A tryptophan sat in a loop of the target, the signal recognition particle 19 kDa protein from TACK group archaea, close to two prolines, a histidine and a lysine. That loop, with nearby strands and helices, formed the site studied here with variants of an 86-residue helical minibinder. Every structure and every effect on binding came from computational prediction, and none was measured.

Target sequence: MRKLDKFIIWPVYFDINKTRKEGRRVPKNLAVVSPKILEVKEAADKLGLENEVNLEAHFPKMPWAKMGMLMVEKRESKEELIQDLARHLQKIKSQQAAQLAKR

Starting binder sequence: SEVQIEYMEMLVEFMEEALRDLKRAIRKGDEAGKREIRRMRFYAEHYEKYIEKLEKSVDPDDREAQRLLREIKRLLREMRRLLRQQ

Structure prediction before any mutation:
């Protein structure tokens, strides 16, 4: 039996506007507005984690939603990974907001 | 591939949950249940469209993926059967 050696991470895990039943995996104080797959990839890159993106992936619970998925090496538990990604994603979104405000 | 297998296993789990929710809604038969049945018709329609795409991407020689595809189709058929009775 083959075993996947990566965790699958979906942007919806971090979405402040989704319920946990809809797919959010972090408390709202760790969530962000409109998380995008490439932002999640950037968070994984900043953590130094080997990862691969599939831009065409549809979230299984919402098959109409092509949000993309990230495949991340298993270094820690999935829950620890999700928490670390969330913190870095908040930082990325904050930096994006600061850059836009400077224009 | 291994990623596709993981994806399909997640899909099976979600469809099994949806089917349990549908059966519960049918048993209750109240206004909340009727709303849930309408939501499940929407889900079934979208699962059907996505399963057609998924089937084209599955390697016919990948025995595990083919087994999962058969299970996914079975779950969709059961959902549609129950919805037709409503």
């Amino acid at each position: 039996m083959r075993k996947l050696d990566k965790f699958i991470i979906w942007p919806v895990y971090f979405d402040i506007n989704k319920t946990r039943k809809e797919g959010r995996r972090v408390p709202k104080n760790l969530a962000v507005v409109s998380p995008k797959i490439l932002e999640v990839k950037e968070a994984a890159d900043k953590l130094g984690l080997e990862n691969e993106v599939n831009l065409e992936a549809h979230f299984p619970k919402m098959p109409w939603a092509k949000m993309g998925m990230l495949m991340v090496e298993k270094r820690e538990s999935k829950e620890e990974l999700i928490q670390d990604l969330a913190r870095h994603l908040q930082k990325i979104k904050s930096q994006q907001a600061a850059q836009l405000a400077k224009r | 591939s291994e990623v596709q297998i993981e994806y399909m296993e997640m899909l099976v789990e979600f469809m099994e949950e949806a089917l349990r929710d549908l059966k519960r809604a049918i048993r209750k038969g109240d206004e909340a249940g009727k709303r849930e049945i309408r939501r499940m018709r929407f889900y079934a329609e979208h699962y059907e469209k996505y399963i057609e795409k998924l089937e084209k991407s599955v390697d016919p020689d990948d025995r595990e993926a083919q087994r999962l595809l058969r299970e996914i189709k079975r779950l969709l058929r059961e959902m549609r059967r129950l919805l037709r009775q409503q």

Each step mutated the working design, the best variant up to that point, and was compared with it. The starting binder could not be placed on the target with confidence.

## Step 1: Y7W and H46L

Together, Y7W and H46L left predicted affinity about the same. One enlarged an aromatic ring on the binder's first helix, and the other replaced a polar ring with leucine on its second. Neither version had a dependable pose from which to read contacts, and the mutations were dropped.

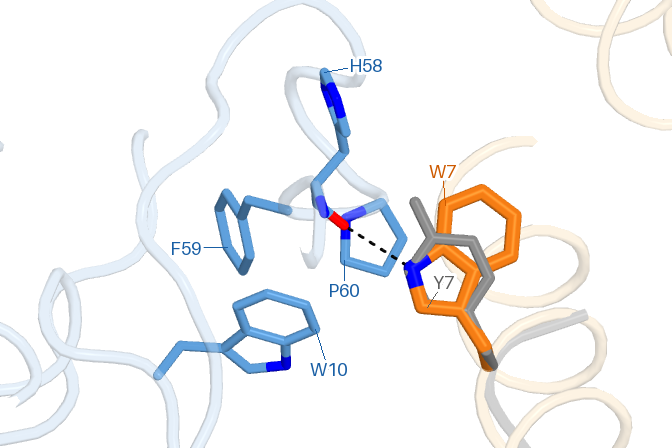
Y7W near target Trp10, His58 and Pro60, with the old side chain gray, the new one orange and target residues blue. The close-ups each come from a single predicted structure, whose polar contacts are dashed; the discussion ignores those that don't recur across predictions.

## Step 2: K53R

K53R was expected neither to help nor to hurt binding. Arginine kept the positive charge at this second-helix position while spreading it over a broader group. The binder's placement remained uncertain, and Lys53 stayed.

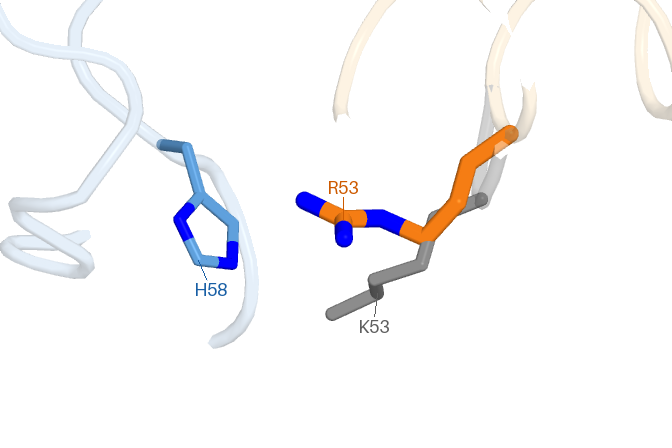
K53R shown with target His58.

## Step 3: F42L

With F42L, the predicted stability of the complex was essentially unchanged. A smaller, branched hydrocarbon replaced a ring on the second helix, but no reliable binding geometry emerged. The starting sequence remained the working design.

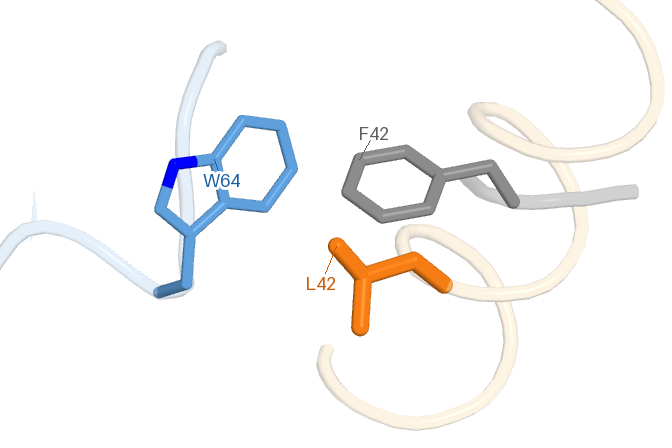
F42L shown with target Trp64.

## Step 4: V3R

V3R was predicted to destabilize the complex. It put a long, charged side chain in place of a compact hydrophobic one near the start of the first helix. With both poses uncertain, contacts could not explain the loss, and the binder kept Val3.

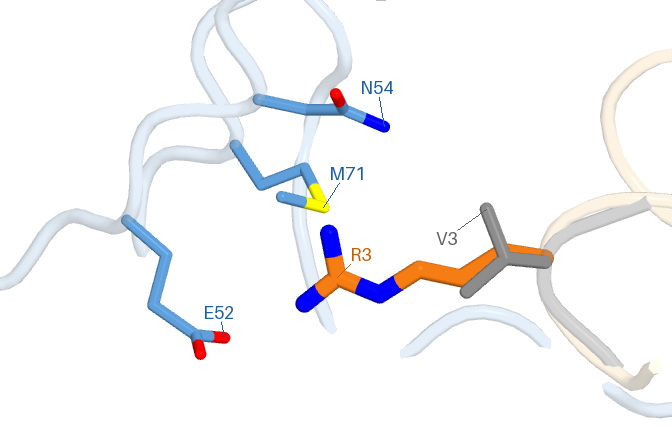
V3R near target Glu52, Asn54 and Met71, with the old binder overlaid on the new pose.

## Step 5: D21Q

Predicted affinity was lower with D21Q, which exchanged a carboxylate on the first helix for a longer, neutral amide. The negative charge may have mattered, although neither model was certain enough to identify a partner for it. Binder Asp21 was retained.

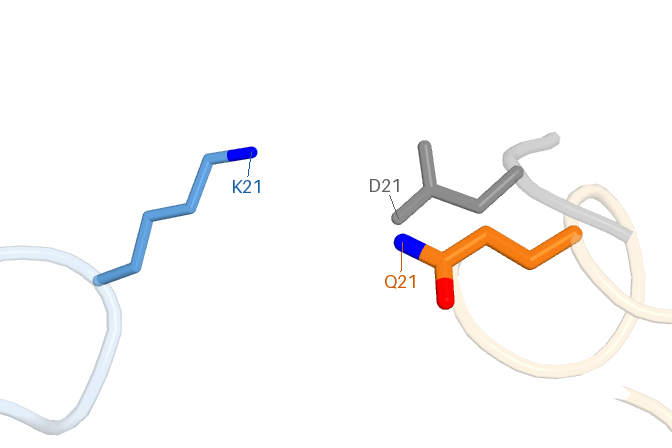
The binder's D21Q mutation shown with target Lys21.

## Step 6: F14A

F14A was predicted to stabilize the complex greatly. The binder now took a defined position, with Ala14 on its first helix resting against Pro60 and Lys61 of the target loop. Phenylalanine had probably been too bulky to let the helix approach, whereas a methyl group fitted the space and also suited a helical backbone. This variant became the working design.

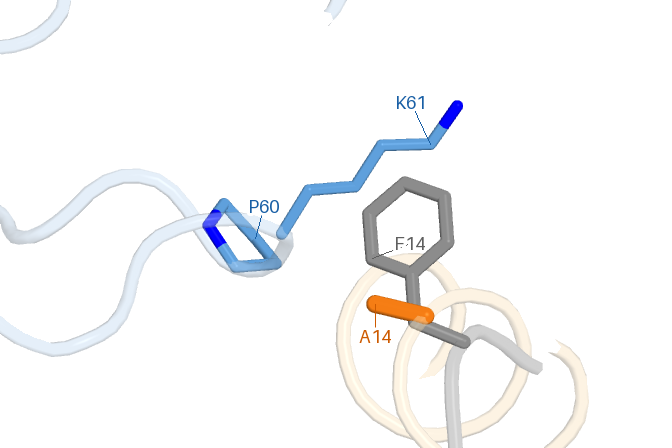
F14A beside target Pro60 and Lys61.

## Step 7: M10E

M10E made little difference to predicted affinity. Binder Met10, on the first helix, had lain against target Ile8 and Pro60, and glutamate instead formed a hydrogen bond to target Trp10. The polar contact may have roughly repaid the lost hydrophobic packing. Methionine stayed in the working design.

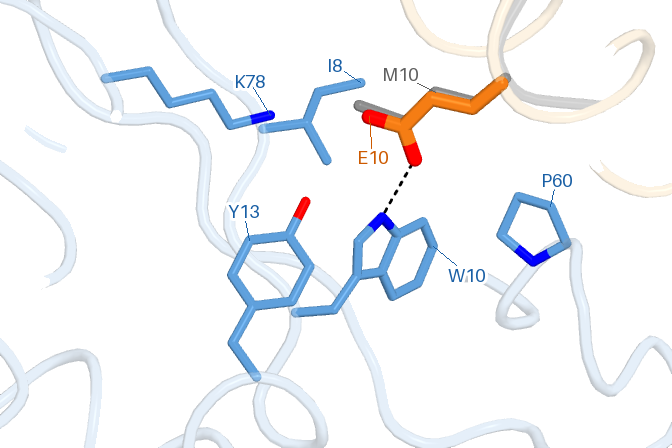
M10E among target Ile8, Trp10, Tyr13, Pro60 and Lys78.

## Step 8: L11M and Y43T

The pair L11M and Y43T was expected to help binding. On the binder's first helix, Leu11 had packed against target Pro60, which Met11 only grazed, and neighbouring Met10 lost its contact with that proline. On the second helix, Tyr43 had met target Trp64 alone, while Thr43 touched both Pro63 and Trp64. The shorter threonine may have let this end of the loop sit closer, but neither mutation was tested separately, so neither could take the credit. Both were carried forward.

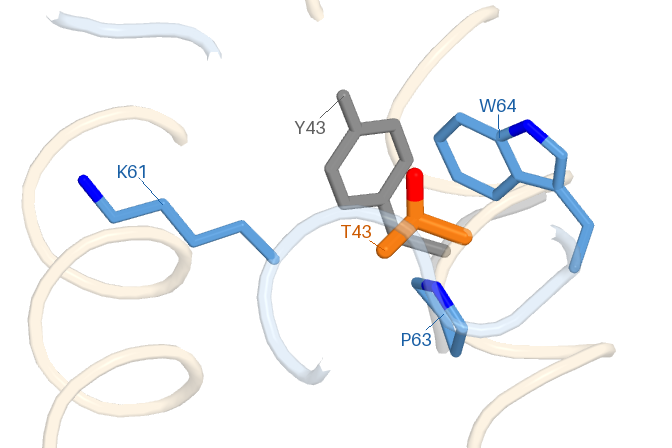
Y43T beside target Lys61, Pro63 and Trp64.

## Step 9: F42Y

F42Y was predicted to leave the complex about as stable as before. Both rings leaned on target Trp64 from the second helix, and the added hydroxyl found no new partner. The shared aromatic surface seemed sufficient, and the binder kept Phe42.

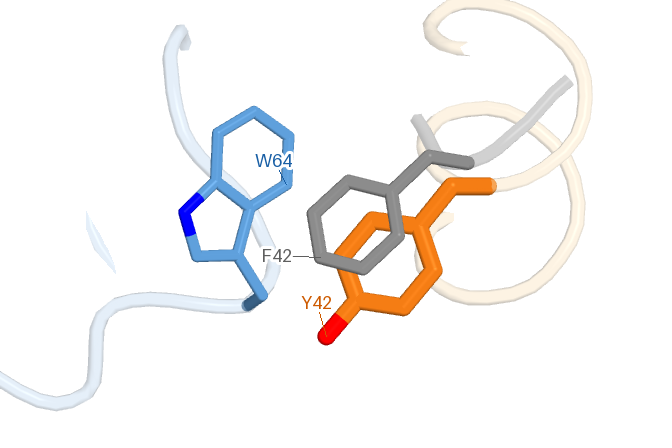
F42Y next to target Trp64.

## Step 10: H46M

H46M lowered predicted affinity and was set aside. Histidine and methionine both contacted target Pro63 and Trp64 from the second helix, so the local partners did not explain the difference. A flat ring may have fitted those two cyclic side chains better than a flexible chain did. Binder Arg24 also came near target Lys21, a possible source of repulsion. The earlier leucine at this position, paired with another mutation in an uncertain pose, offered no clean comparison.

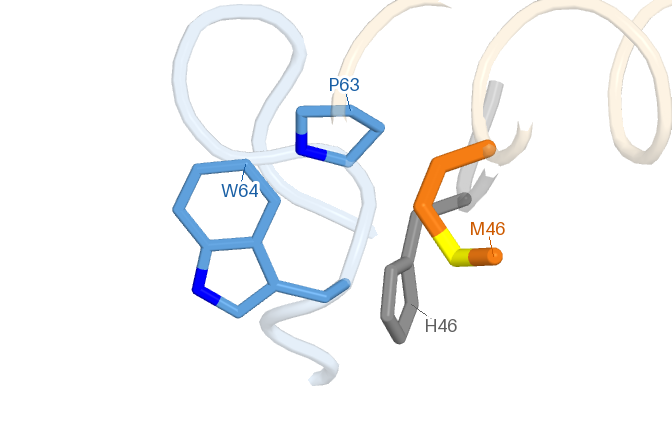
H46M beside target Pro63 and Trp64.

## Step 11: D21K

The charge reversal D21K was expected to hurt binding. Binder Asp21 had formed a salt bridge with Lys21 on a target helix, while the new lysine held no consistent contact. Binder Glu17 lost its own bridge to that target lysine too. Taken with D21Q, this suggested that the position needed a negative charge, and aspartate stayed.

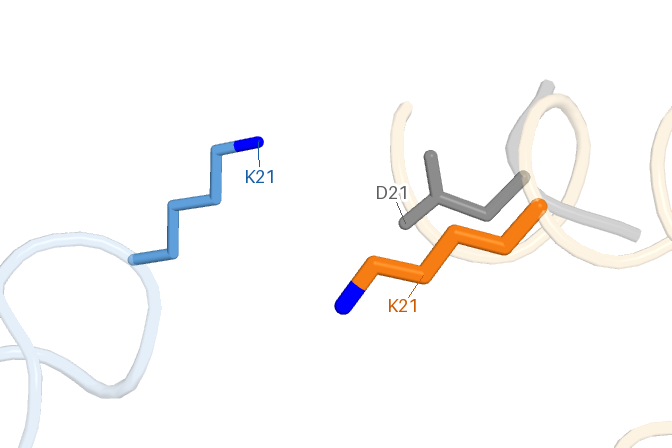
The binder's D21K mutation shown with target Lys21.

## Step 12: E2V

Predicted affinity held roughly level with E2V. Near the binder's amino terminus, Glu2 had sat close to the similarly charged target Asp5. Valine removed that pairing but only brushed target Leu4 and Asp5, while binder Tyr7 gained contact with target Met69. Repulsion at this end of the helix apparently cost little, and the mutation was not kept.

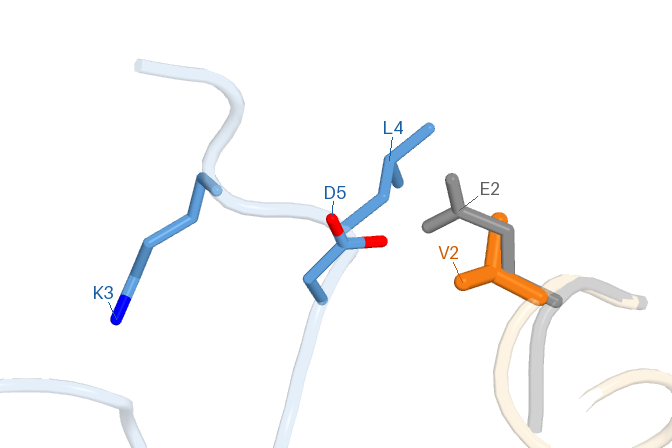
E2V near target Lys3, Leu4 and Asp5.

## Step 13: M10A

M10A was predicted to destabilize the complex. Binder Met10 had reached Ile8 on a target strand, whereas alanine made only a glancing contact with target Pro60. New packing between binder Glu2 and target Leu4 did not make up the difference. Since glutamate had been tolerated earlier, the position seemed to need enough length to make a useful contact, whether hydrophobic or polar. Met10 was retained.

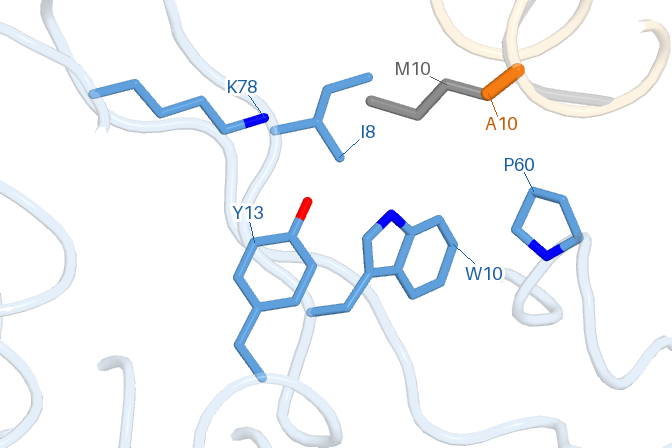
M10A among target Ile8, Trp10, Tyr13, Pro60 and Lys78.

## Step 14: E17K

With E17K, predicted affinity was far lower. From the first helix, binder Glu17 had made salt bridges to both Lys21 and Lys61 of the target. Lysine removed them and placed a positive charge near target Lys21. Turning attraction into repulsion probably accounted for the large loss, despite an added contact between binder Tyr7 and target Met69. The working design kept glutamate.

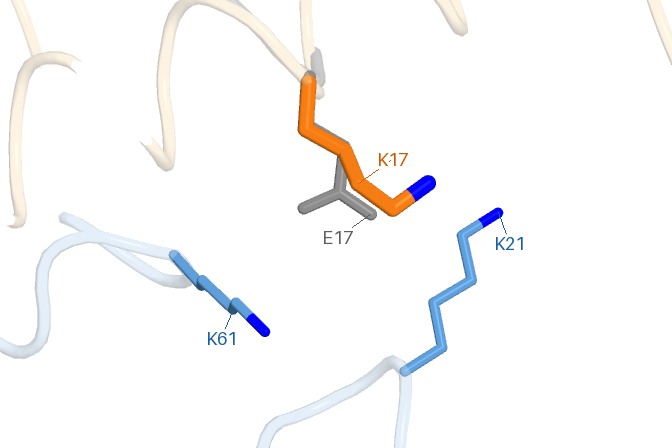
E17K shown with target Lys21 and Lys61.

## Step 15: R39D

R39D was expected to have little effect on binding. Neither arginine nor aspartate at this second-helix position engaged the target in a lasting way, which was probably why reversing the charge was tolerated. Binder Tyr7 again picked up target Met69 without evident benefit, and the working design was unchanged.

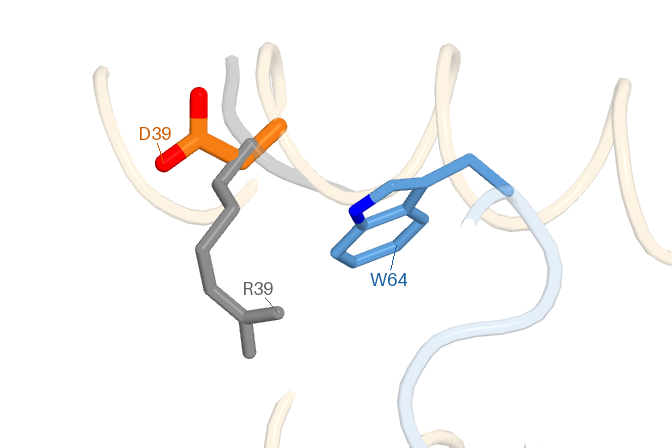
R39D shown with target Trp64.

## Step 16: Y47Q

Y47Q was predicted to destabilize the complex severely. Binder Tyr47, on the second helix, had hydrogen-bonded to the backbone of target Pro60 while lying against Pro63. Glutamine preserved the Pro63 contact but lost the bond, and firmer contact between binder Met11 and target Pro60 did not compensate. Tyrosine's rigid ring probably held its hydroxyl at a distance that glutamine could not match. Tyr47 stayed.

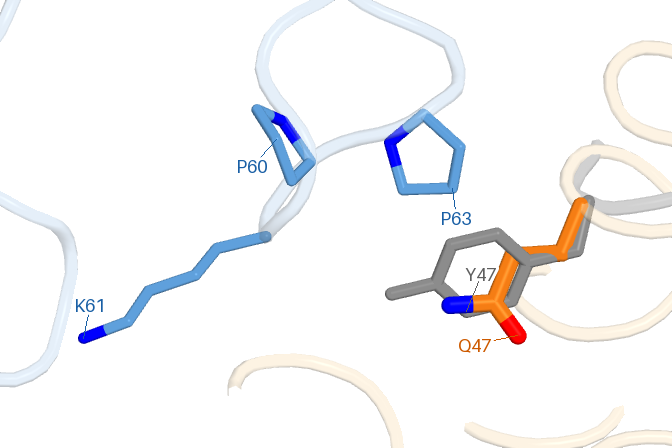
Y47Q beside target Pro60, Lys61 and Pro63.

## Step 17: Y50I

Predicted affinity was higher with Y50I. On the second helix, binder Tyr50 had rested on target His58 alone, while isoleucine reached both His58 and Pro63. On the first helix, binder Met10 and Met11 also gained packing against target Pro60. The compact, branched side chain may have let both helices settle more closely around the loop. The mutation entered the working design.

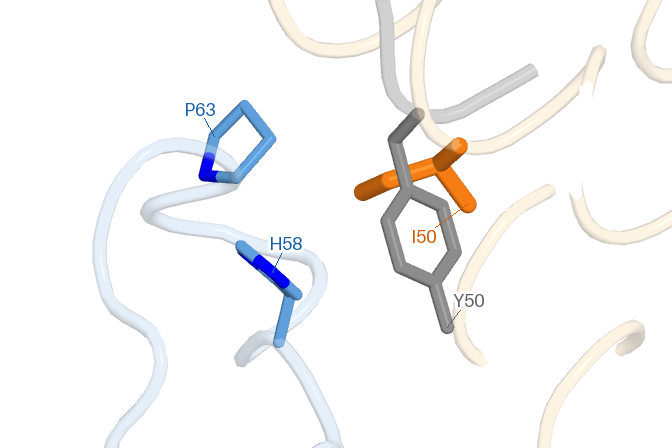
Y50I next to target His58 and Pro63.

## Step 18: E2A and Y47E

In combination, E2A and Y47E were expected to hurt binding. Binder Ala2 traded the like-charge approach to target Asp5 for packing against target Leu4. Binder Glu47 still touched target Pro63 but lacked the hydrogen bond to the Pro60 backbone, and a charged carboxylate has no hydrogen to donate to a carbonyl. The earlier E2V and Y47Q results made position 47 the likelier cause, although this step did not separate the two. Neither mutation was kept.

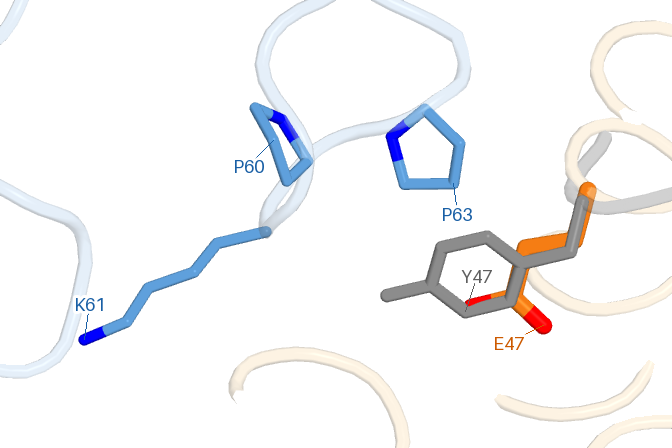
Y47E beside target Pro60, Lys61 and Pro63.

## The resulting design

The best design overall was the variant from step 17, carrying L11M, F14A, Y43T and Y50I. Its predicted affinity was far higher than that of the start, and its interface was modelled with confidence.

Final binder sequence: SEVQIEYMEMMVEAMEEALRDLKRAIRKGDEAGKREIRRMRFTAEHYEKIIEKLEKSVDPDDREAQRLLREIKRLLREMRRLLRQQ

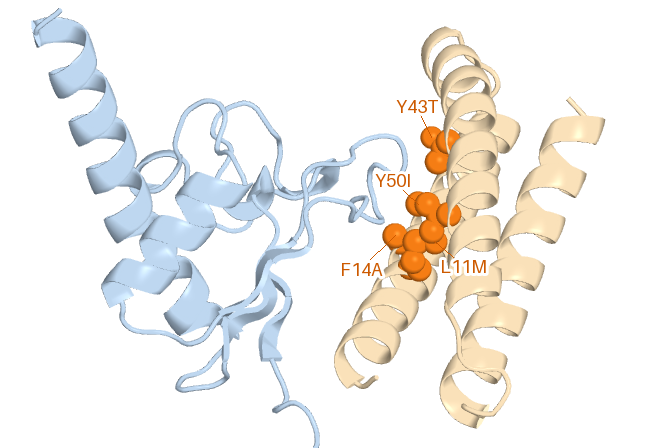
The whole final complex, with the target pale blue, the binder pale orange and the side chains that differ from the start as orange spheres.

## What the predictions favored

The predictions favored two binder helices fitted closely around the target loop from His58 to Trp64. The largest effects pointed to a small side chain at binder position 14, against target Pro60 and Lys61, an acid at 17 to bridge target Lys21 and Lys61, and a tyrosine at 47 to bond to the Pro60 backbone. A second acid at binder position 21 reinforced the pairing with target Lys21.

Around these anchors, the preferred binder had a side chain with some reach at 10, histidine over methionine at 46, and isoleucine over tyrosine at 50. Either phenylalanine or tyrosine served at 42 against target Trp64, while binder Met11 and Thr43 were supported only as a pair. In the final model, binder Val3 covered target Ile8 and Met71, binder Glu6 also met Ile8, and binder Tyr7 lay against target Trp10 and Pro60 while bonding to the His58 backbone. Single mutations at binder positions 2 and 39 mattered little.

The changes to avoid in the binder, according to the predictions, were a bulky ring at 14, positive charge at 17 or 21, a neutral amide at 21, arginine at 3, truncation to alanine at 10, and replacements at 47 that gave up the backbone hydrogen bond.